The binder covers a surface of an Actinomycetes cysteine desulfurase where largely hydrophobic helix and strand residues meet loops bearing charged side chains. Every structure and outcome here is computed by prediction, with no assay behind it.

Target sequence: MIFTAGGTESDNLAVKGIYWARRGADARRRRIIASAVEHHAVLDAVQWLADHEGAAVTWLPVDQAGTVTPGALRAALAEHDDVALITVMWANNEVGTINPIYELSSIAAEFDVPMHSDAIGAVGQLDVDFALSGLSAISVAAHKFGGPMGVGALLLRREIACVPLLHGGGHERDIRSGTPDTAAIVAMSTALVAAVAERCESAAAMAGLRDSLIDQVLTQIEGATLNGAPGSGRLPGNAHFTFAGCEGDSLLMLLDANGIECSTGSACTAGVARPSHVLIEMGIDPEVARGSLRFTFGHTSVPSDVDRALEALHAAVPRARAAALASAGGGRENSCGDERGSRLLGGCRPHGRRRT

Starting minibinder, 88 residues: HLSYDLDDDVKSDGNTKTFDMELTATKNGNDVITEAHVIAIKENDIWKIDSDEIEIVDDSGIEYFTKDELEDAAIYFKFAIRIFVIIF

A model of the two together, with the target as the first chain:
Amino acid sequence: MIFTAGGTESDNLAVKGIYWARRGADARRRRIIASAVEHHAVLDAVQWLADHEGAAVTWLPVDQAGTVTPGALRAALAEHDDVALITVMWANNEVGTINPIYELSSIAAEFDVPMHSDAIGAVGQLDVDFALSGLSAISVAAHKFGGPMGVGALLLRREIACVPLLHGGGHERDIRSGTPDTAAIVAMSTALVAAVAERCESAAAMAGLRDSLIDQVLTQIEGATLNGAPGSGRLPGNAHFTFAGCEGDSLLMLLDANGIECSTGSACTAGVARPSHVLIEMGIDPEVARGSLRFTFGHTSVPSDVDRALEALHAAVPRARAAALASAGGGRENSCGDERGSRLLGGCRPHGRRRT
Amino acid sequence: HLSYDLDDDVKSDGNTKTFDMELTATKNGNDVITEAHVIAIKENDIWKIDSDEIEIVDDSGIEYFTKDELEDAAIYFKFAIRIFVIIF
């Protein structure tokens, strides 16, 4: 296990470090197989290797639920013999979909290709077992399960070679000097124990509240659709919807005015809203995807939080539709898709919802 | 500088994990290497350390470390083992 400055560094170390080691041992190993719906930390690391190091990239498609299928991975591995590594996130923190990591890892092992998983959204939420997974590496971040900012880890199997990250421009990171202080490791360990205990006690209750919100939104809010896998195929605290004829920033503003915090998951660029890359890769129309919101439940969430969310949505959705129609001739430019906040229900948020 | 490695294959039967861990503390190219033989048990869906036999296996660099640095490394290793037992 290698301690890092957080999940972004853990992801960069896995993707770049394993790629360089694999390619260094065999120059034919120039291909990265990656999920198309990864967090930007992985997407940007993969793209950087393509742009600067001549890496070939195979982007795995997702199904309509946002799942990387075993069949898609098998087809990609059967087509290519030049694969350095595979990287597929354990669970998508935007749409809540859980990937079939154990089956994907078994397929990777059949082809003798190391597989990394970004488990940042999964650790503390799901039963993550690295030993049983057969994975070569997983990324974790302490702040995602209630620990401090600025500490994470990469769990890496002994047999998997990984080249340390090098900083350009006079910055050098020696793995020997990059060790977090003891207080950060103690805090990370303590938070992880607490998060696993909370998971064991409250996961069914949280999933019940999530399912209550989903059922009531889909039955009561006209033009609402659920994004991501249903039921146990999603993170227990995640609900994600598209509201037809709405813009997510307008919905977000109206819900915030009613004391409800949620997230669009969209990237913000120069005052122009962009649809989520996750929703686009799931095959959702870009204009429809702009009307999307993520809701998050925590261990402190209660049934009345569902009622407050529904009441706020009943008020906000018609107004957001009316505002979208009124602005059709004038345009709307002040939307932001970055993760400013996604706590609807007053509980602990999953880590990684803070913006840098 | 602290790094650790898994010395042997993890043996797991669903409720028990057994493995060896190695911690390398490095200061200016001088190493202190510690091994832990870890037995973990799963109780109430939570992994706990049943036994952790910790031993210094290479003390060739030990004189380059202060007492406080060695105490911090020992605390670091103990809590790193806990994180590993829970996630591994």
């Amino acid at each position: 296990m290698i301690f890092t400055a957080g999940g972004t560094e853990s992801d960069n170390l896995a993707v770049k470090g394993i790629y360089w080691a694999r390619r260094g041992a065999d120059a034919r190993r120039r291909r990265i197989i990656a999920s198309a719906v990864e967090h930007h930390a992985v997407l940007d690391a993969v793209q950087w290797l393509a742009d600067h190091e001549g890496a070939a990239v195979t982007w795995l498609p997702v199904d309509q639920a946002g799942t990387v299928t075993p069949g898609a991975l098998r087809a990609a591995l059967a087509e290519h013999d030049d694969v350095a590594l595979i990287t597929v996130m354990w669970a998508n923190n935007e749409v809540g979909t859980i990937n079939p990591i154990y089956e994907l890892s078994s397929i990777a092992a059949e082809f003798d290709v190391p597989m990394h998983s970004d488990a940042i959204g999964a650790v503390g939420q799901l039963d993550v077992d690295f030993a049983l997974s057969g994975l070569s590496a997983i990324s974790v971040a302490a702040h995602k399960f209630g620990g401090p900012m600025g500490v994470g880890a990469l769990l890496l199997r002994r047999e998997i070679a990984c080249v340390p990250l090098l900083h350009g421009g006079g910055h050098e990171r020696d793995i020997r000097s990059g060790t977090p202080d003891t207080a950060a490791i103690v805090a990370m360990s303590t938070a992880l124990v607490a998060a696993v205990a909370e998971r064991c006690e409250s996961a069914a209750a949280m999933a019940g509240l999530r399912d209550s919100l989903i059922d009531q939104v889909l039955t009561q809010i006209e033009g609402a659709t659920l994004n991501g896998a249903p039921g146990s195929g999603r993170l227990p605290g995640n609900a994600h919807f598209t509201f037809a004829g709405c813009e997510g920033d307008s919905l977000l503003m109206l819900l915030d005015a009613n004391g409800i915090e949620c997230s669009t998951g969209s990237a913000c660029t120069a005052g122009v809203a962009r649809p989520s890359h996750v929703l686009i890769e799931m095959g959702i129309d870009p204009e429809v995807a702009r009307g999307s919101l993520r809701f998050t439940f925590g261990h402190t969430s209660v049934p009345s939080d569902v009622d407050r969310a529904l009441e706020a949505l009943h008020a906000a959705v018609p107004r957001a539709r009316a505002a979208a129609l009124a602005s059709a001739g004038g345009g709307r430019e002040n939307s932001c898709g970055d993760e400013r906040g996604s706590r609807l229900l007053g509980g602990c948020r999953p880590h990684g919802r803070r913006r840098t | 500088h602290l790094s650790y490695d898994l010395d042997d294959d993890v043996k797991s039967d669903g409720n028990t994990k057994t493995f060896d861990m190695e911690l390398t503390a490095t200061k200016n190219g001088n190493d202190v290497i510690t091994e832990a033989h870890v037995i973990a048990i799963k109780e109430n869906d939570i992994w706990k350390i049943d036994s952790d036999e910790i031993e210094i296996v290479d003390d060739s660099g030990i004189e380059y470390f202060t007492k406080d640095e060695l105490e911090d490394a020992a605390i670091y290793f103990k809590f790193a083992i806990r994180i590993f037992v829970i996630i591994f």

Substitutions are always in the binder, and each candidate is built on and compared with the best design so far.

## Candidate 1

Does F79M reduce affinity? In the binder's helix, F79 rests against target V186 and S189.

Result: Yes, predicted affinity decreases, so F79 stays. The variant cannot be placed reliably, but a flexible methionine may fit here less well than a flat ring.

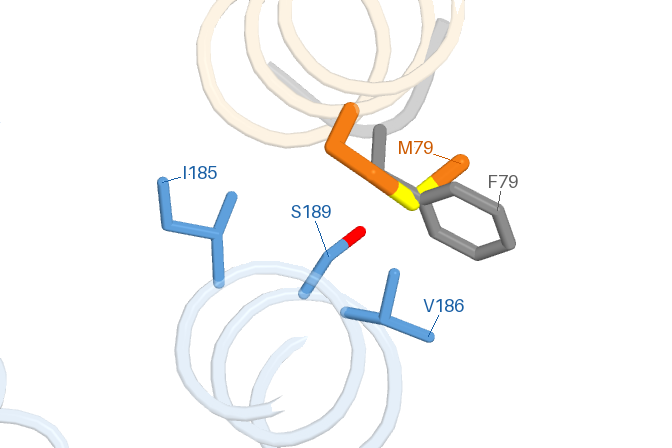
F79M beside target I185, V186 and S189, with the old side chain gray, the new one orange and target residues blue. In every panel, a dashed line is a polar contact in that particular model; the text counts only contacts that most of the models share.

## Candidate 2

Do H1N, R82I and F88M together make binding tighter or looser? Binder H1 hydrogen-bonds to the backbone of target I175 and R176, helical R82 grazes target S189 and V193, and terminal F88 lies against target F130 and A131.

Result: Looser, by prediction, and all three are dropped. Contacts at either end of the binder may suffer, but no dependable structure shows this.

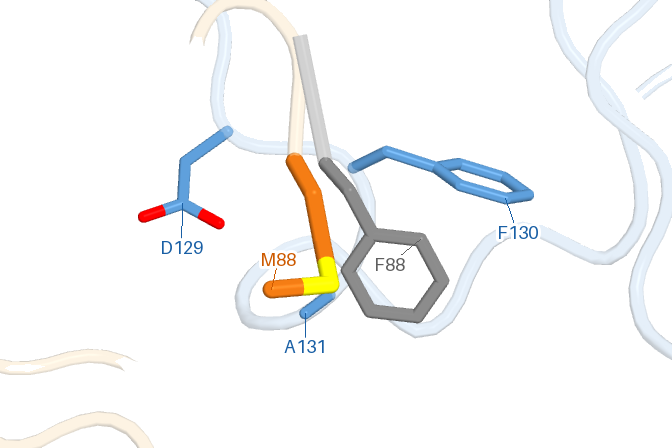
F88M with target D129, F130 and A131.

## Candidate 3

Are the loop substitutions G29D and D45G harmful or helpful? Binder G29 has no consistent target contact, while D45 touches target C200.

Result: The pair is predicted to be harmful and is discarded. The binder's placement is uncertain, leaving the cause unexplained.

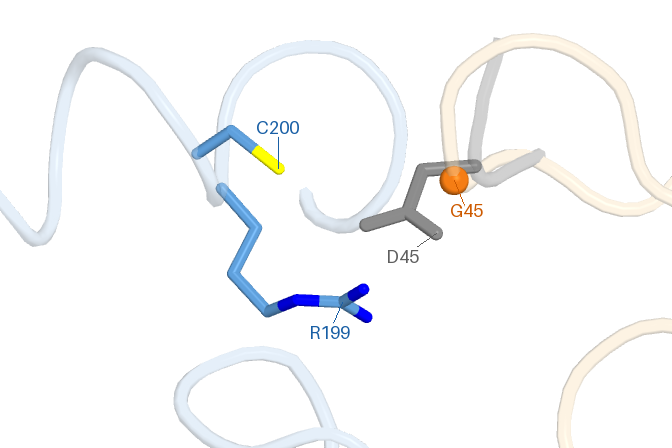
D45G with target R199 and C200.

## Candidate 4

Do L6Q and I83R bring about stronger binding? The backbone of binder strand residue L6 hydrogen-bonds to target R158, and helical I83 nestles among target M1, F3, M188, S189 and L192.

Result: No, predicted binding weakens greatly, and neither is kept. No reliable complex emerges. Burying a charge in that mostly nonpolar pocket is a plausible cause, though L6Q may contribute.

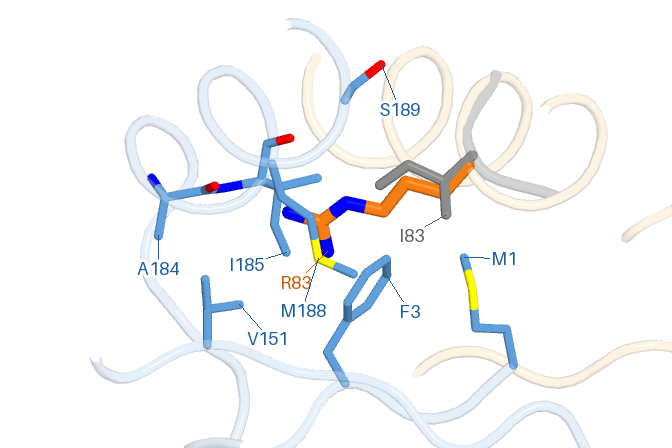
I83R, overlaid on the earlier design's pose, near target M1, F3, M188 and S189.

## Candidate 5

What do D5Q and Y76N do to the interaction? Binder strand residue D5 forms a salt bridge with target R158, and helical Y76 contacts target F3, T179 and I185.

Result: They loosen the predicted interaction and are dropped. Losing the charge, the ring or both could matter, but the modelled complex is too uncertain to say.

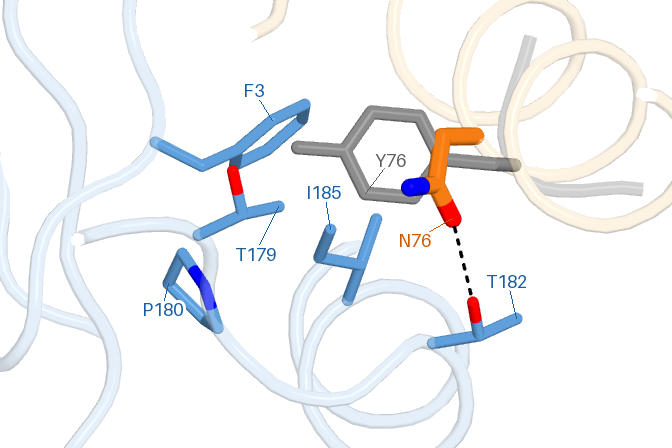
Y76N with target F3, T179, P180, T182 and I185.

## Candidate 6

What does D5N alone do to affinity? It keeps the shape of the side chain facing target R158 while removing its charge.

Result: It reduces predicted affinity, so D5 stays. There is no trustworthy pose, but the negative charge probably helps near target R158 in this design.

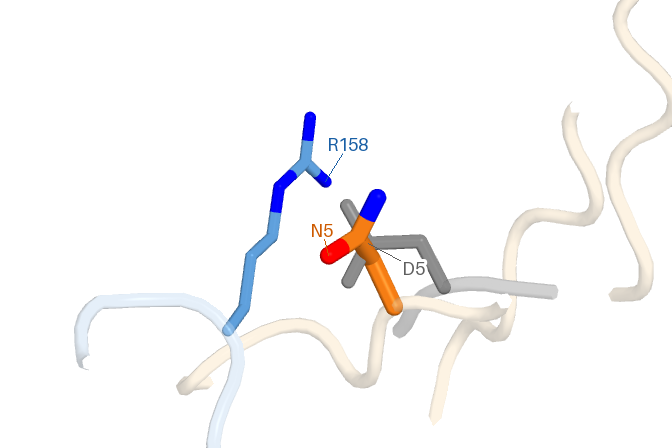
D5N with target R158.

## Candidate 7

Do N28D and I86F reduce affinity? Binder loop residue N28 makes no lasting contact, whereas helical I86 sits against target L192, V193 and V196.

Result: Yes, computed affinity falls, and both are rejected. Phenylalanine may be too bulky for this patch, although the pose is unresolved and N28D could share responsibility.

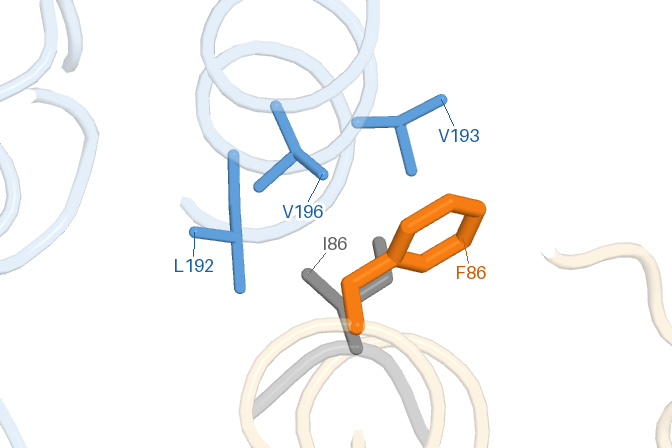
I86F with target L192, V193 and V196.

## Candidate 8

With R82I alone, does the binder hold the target more tightly or more loosely? The arginine only skims target S189 and V193.

Result: Far more tightly, by prediction, and R82I is carried forward. Isoleucine also only skims those residues, so direct contacts do not explain the gain. Removing a charge at the interface's edge may help the helix settle.

Elsewhere, binder Y4 reaches target P180, and binder D5 trades its salt bridge for a hydrogen bond to the target R173 backbone. Candidate 2's decline now points to H1N, F88M or both.

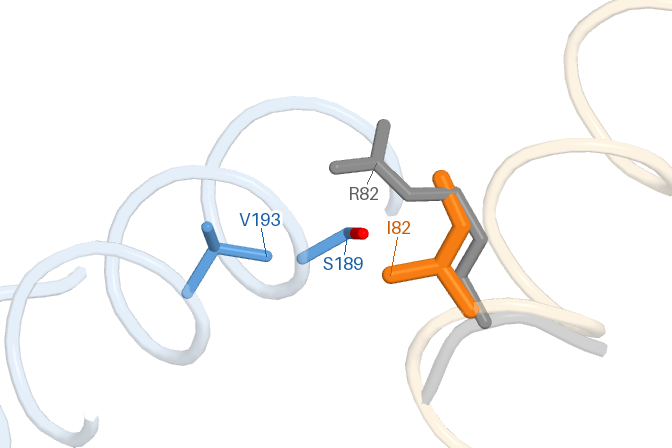
R82I with target S189 and V193.

## Candidate 9

Is combining D8V with F79H harmful or helpful? Binder strand residue D8 hydrogen-bonds to the target M1 backbone and, through its own backbone, to target R158. Binder F79 covers target V186 and S189.

Result: Helpful, according to the prediction, and both are kept. Binder V8 retains only the bond to target R158. Binder H79 contacts target I185, V186 and S189 and hydrogen-bonds to that serine. A polar ring plausibly suits this mixed surface, though neither substitution is tested alone.

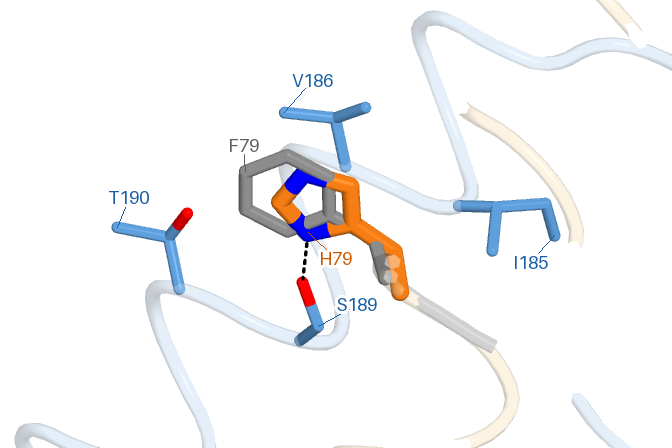
F79H with target I185, V186, S189 and T190.

## Candidate 10

Does Y76F bring about stronger binding? The binder's tyrosine now lies against target F3, P180 and I185.

Result: No, predicted binding is about the same, and Y76 stays. Phenylalanine touches the same residues, suggesting that the ring matters more than its hydroxyl.

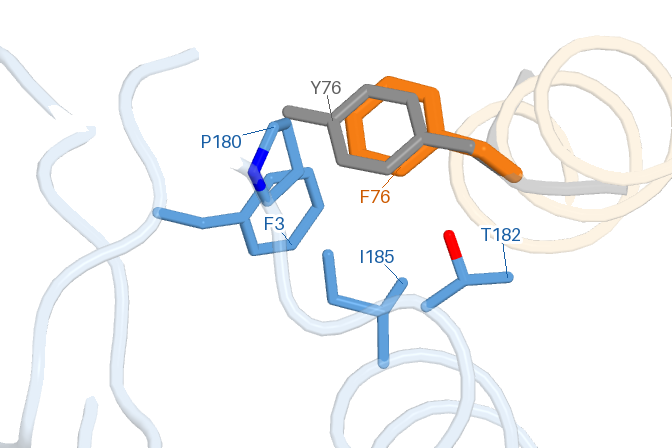
Y76F with target F3, P180, T182 and I185.

## Candidate 11

What do A80Y and F84D do to the interaction? In the binder's helix, A80 meets target F3 and F84 meets target M1.

Result: They loosen the predicted interaction greatly and are discarded. Binder Y80 contacts target M1 and F3 and hydrogen-bonds to the M1 backbone, while D84 scarcely reaches M1. The binder shifts, losing contacts from its D7 and D9 to target R158. Crowding by tyrosine, or a charge beside methionine, could be responsible.

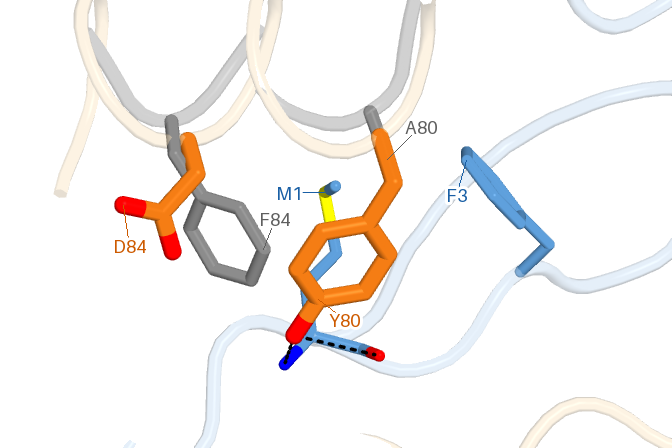
A80Y and F84D with target M1 and F3.

## Candidate 12

What does S12V do to affinity? This serine, in the binder's first strand, just brushes target A131.

Result: It raises predicted affinity and is carried forward. Valine's contact is equally faint. Elsewhere, binder W47 gains a hydrogen bond to target D129, while binder D9 and F88 lose some packing. The contacts offer no clear explanation, but valine's preference for strands may steady the binder.

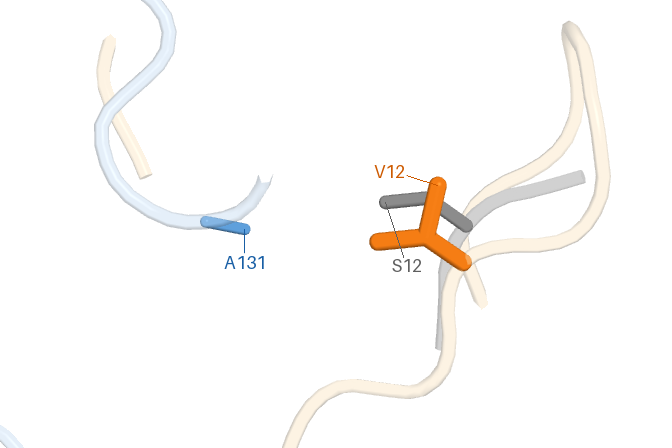
S12V with target A131.

## Candidate 13

Does I87Y reduce affinity? At the end of the binder's helix, I87 fits among target V140, L155 and L192 and shares a backbone hydrogen bond with target F130.

Result: Yes, predicted affinity drops sharply, so I87 stays. Tyrosine keeps those contacts and adds target V123, but binder L6, I46 and I82 lose their packing against target F3, C200 and S189, respectively. The larger, hydroxyl-bearing ring probably fits this nonpolar pocket poorly and disturbs the wider interface.

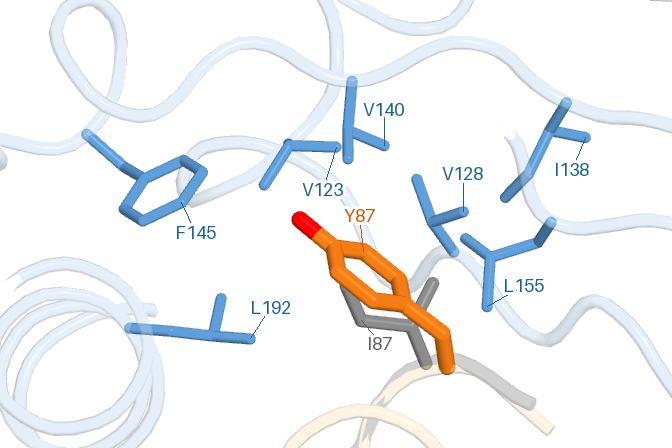
I87Y among target V123, V140, L155 and L192.

## Candidate 14

Do L6V, D45G and F84A make binding tighter or looser? Binder L6 touches target F3, the backbone of binder D45 hydrogen-bonds to target R199, and binder F84 rests on target M1.

Result: Tighter, by prediction, and all three are kept. Binder V6 forms a backbone-to-backbone hydrogen bond with target M1, G45 preserves the bond to target R199, and A84 hardly touches target M1. The new backbone pairing may help, but no single substitution can be credited. D45G, also present in candidate 3, is at least tolerated here.

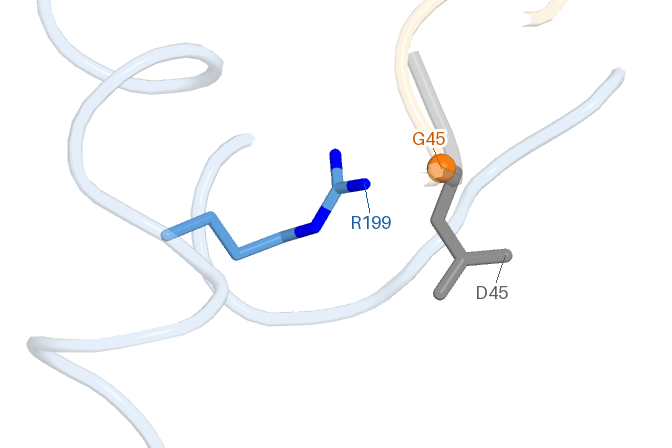
D45G with target R199.

## The best design

Candidate 14 ranks highest, with predicted binding far better than the start's and a confidently modelled interface. It carries L6V, D8V, S12V, D45G, F79H, R82I and F84A.

Its sequence: HLSYDVDVDVKVDGNTKTFDMELTATKNGNDVITEAHVIAIKENGIWKIDSDEIEIVDDSGIEYFTKDELEDAAIYFKHAIIIAVIIF

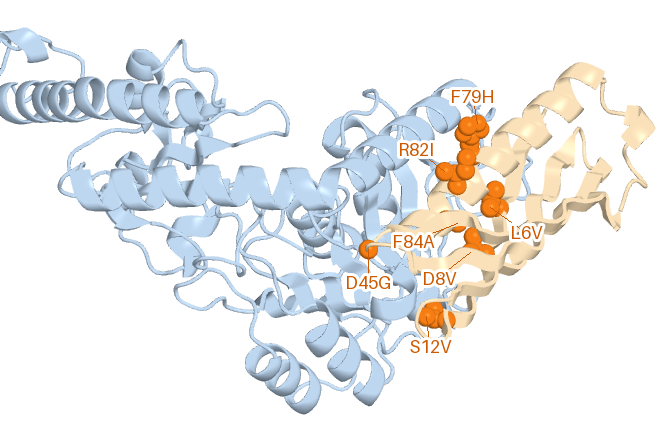
The whole final complex, with the target pale blue, the binder pale orange and side chains that differ from the start as orange spheres.

## What this target wants

The predictions favor a binder helix with closely fitted aliphatic side chains: I83 against target F3, M188 and L192, I86 against target L192, V193 and V196, and I87 among target V140, L155 and L192. Binder F88 extends this face onto target F130. They also favor rings at binder positions 76 and 79, where H79 can hydrogen-bond to target S189, and strongly prefer isoleucine to arginine at 82. Alanine suffices at 80 and 84.

Around this core, the favored design matches charges: binder D7 and D9 pair with target R158, and binder K17 and K42 with target D129 and D127. In the binder's first strand, aspartate is preferred at 5 and valine at 12.

The clearest things to avoid are tyrosine at binder position 87, methionine at 79 and asparagine at 5. Charges at 83 or 84 and bulky rings at 80 or 86 also accompany weaker predicted binding, though each appears only alongside another substitution.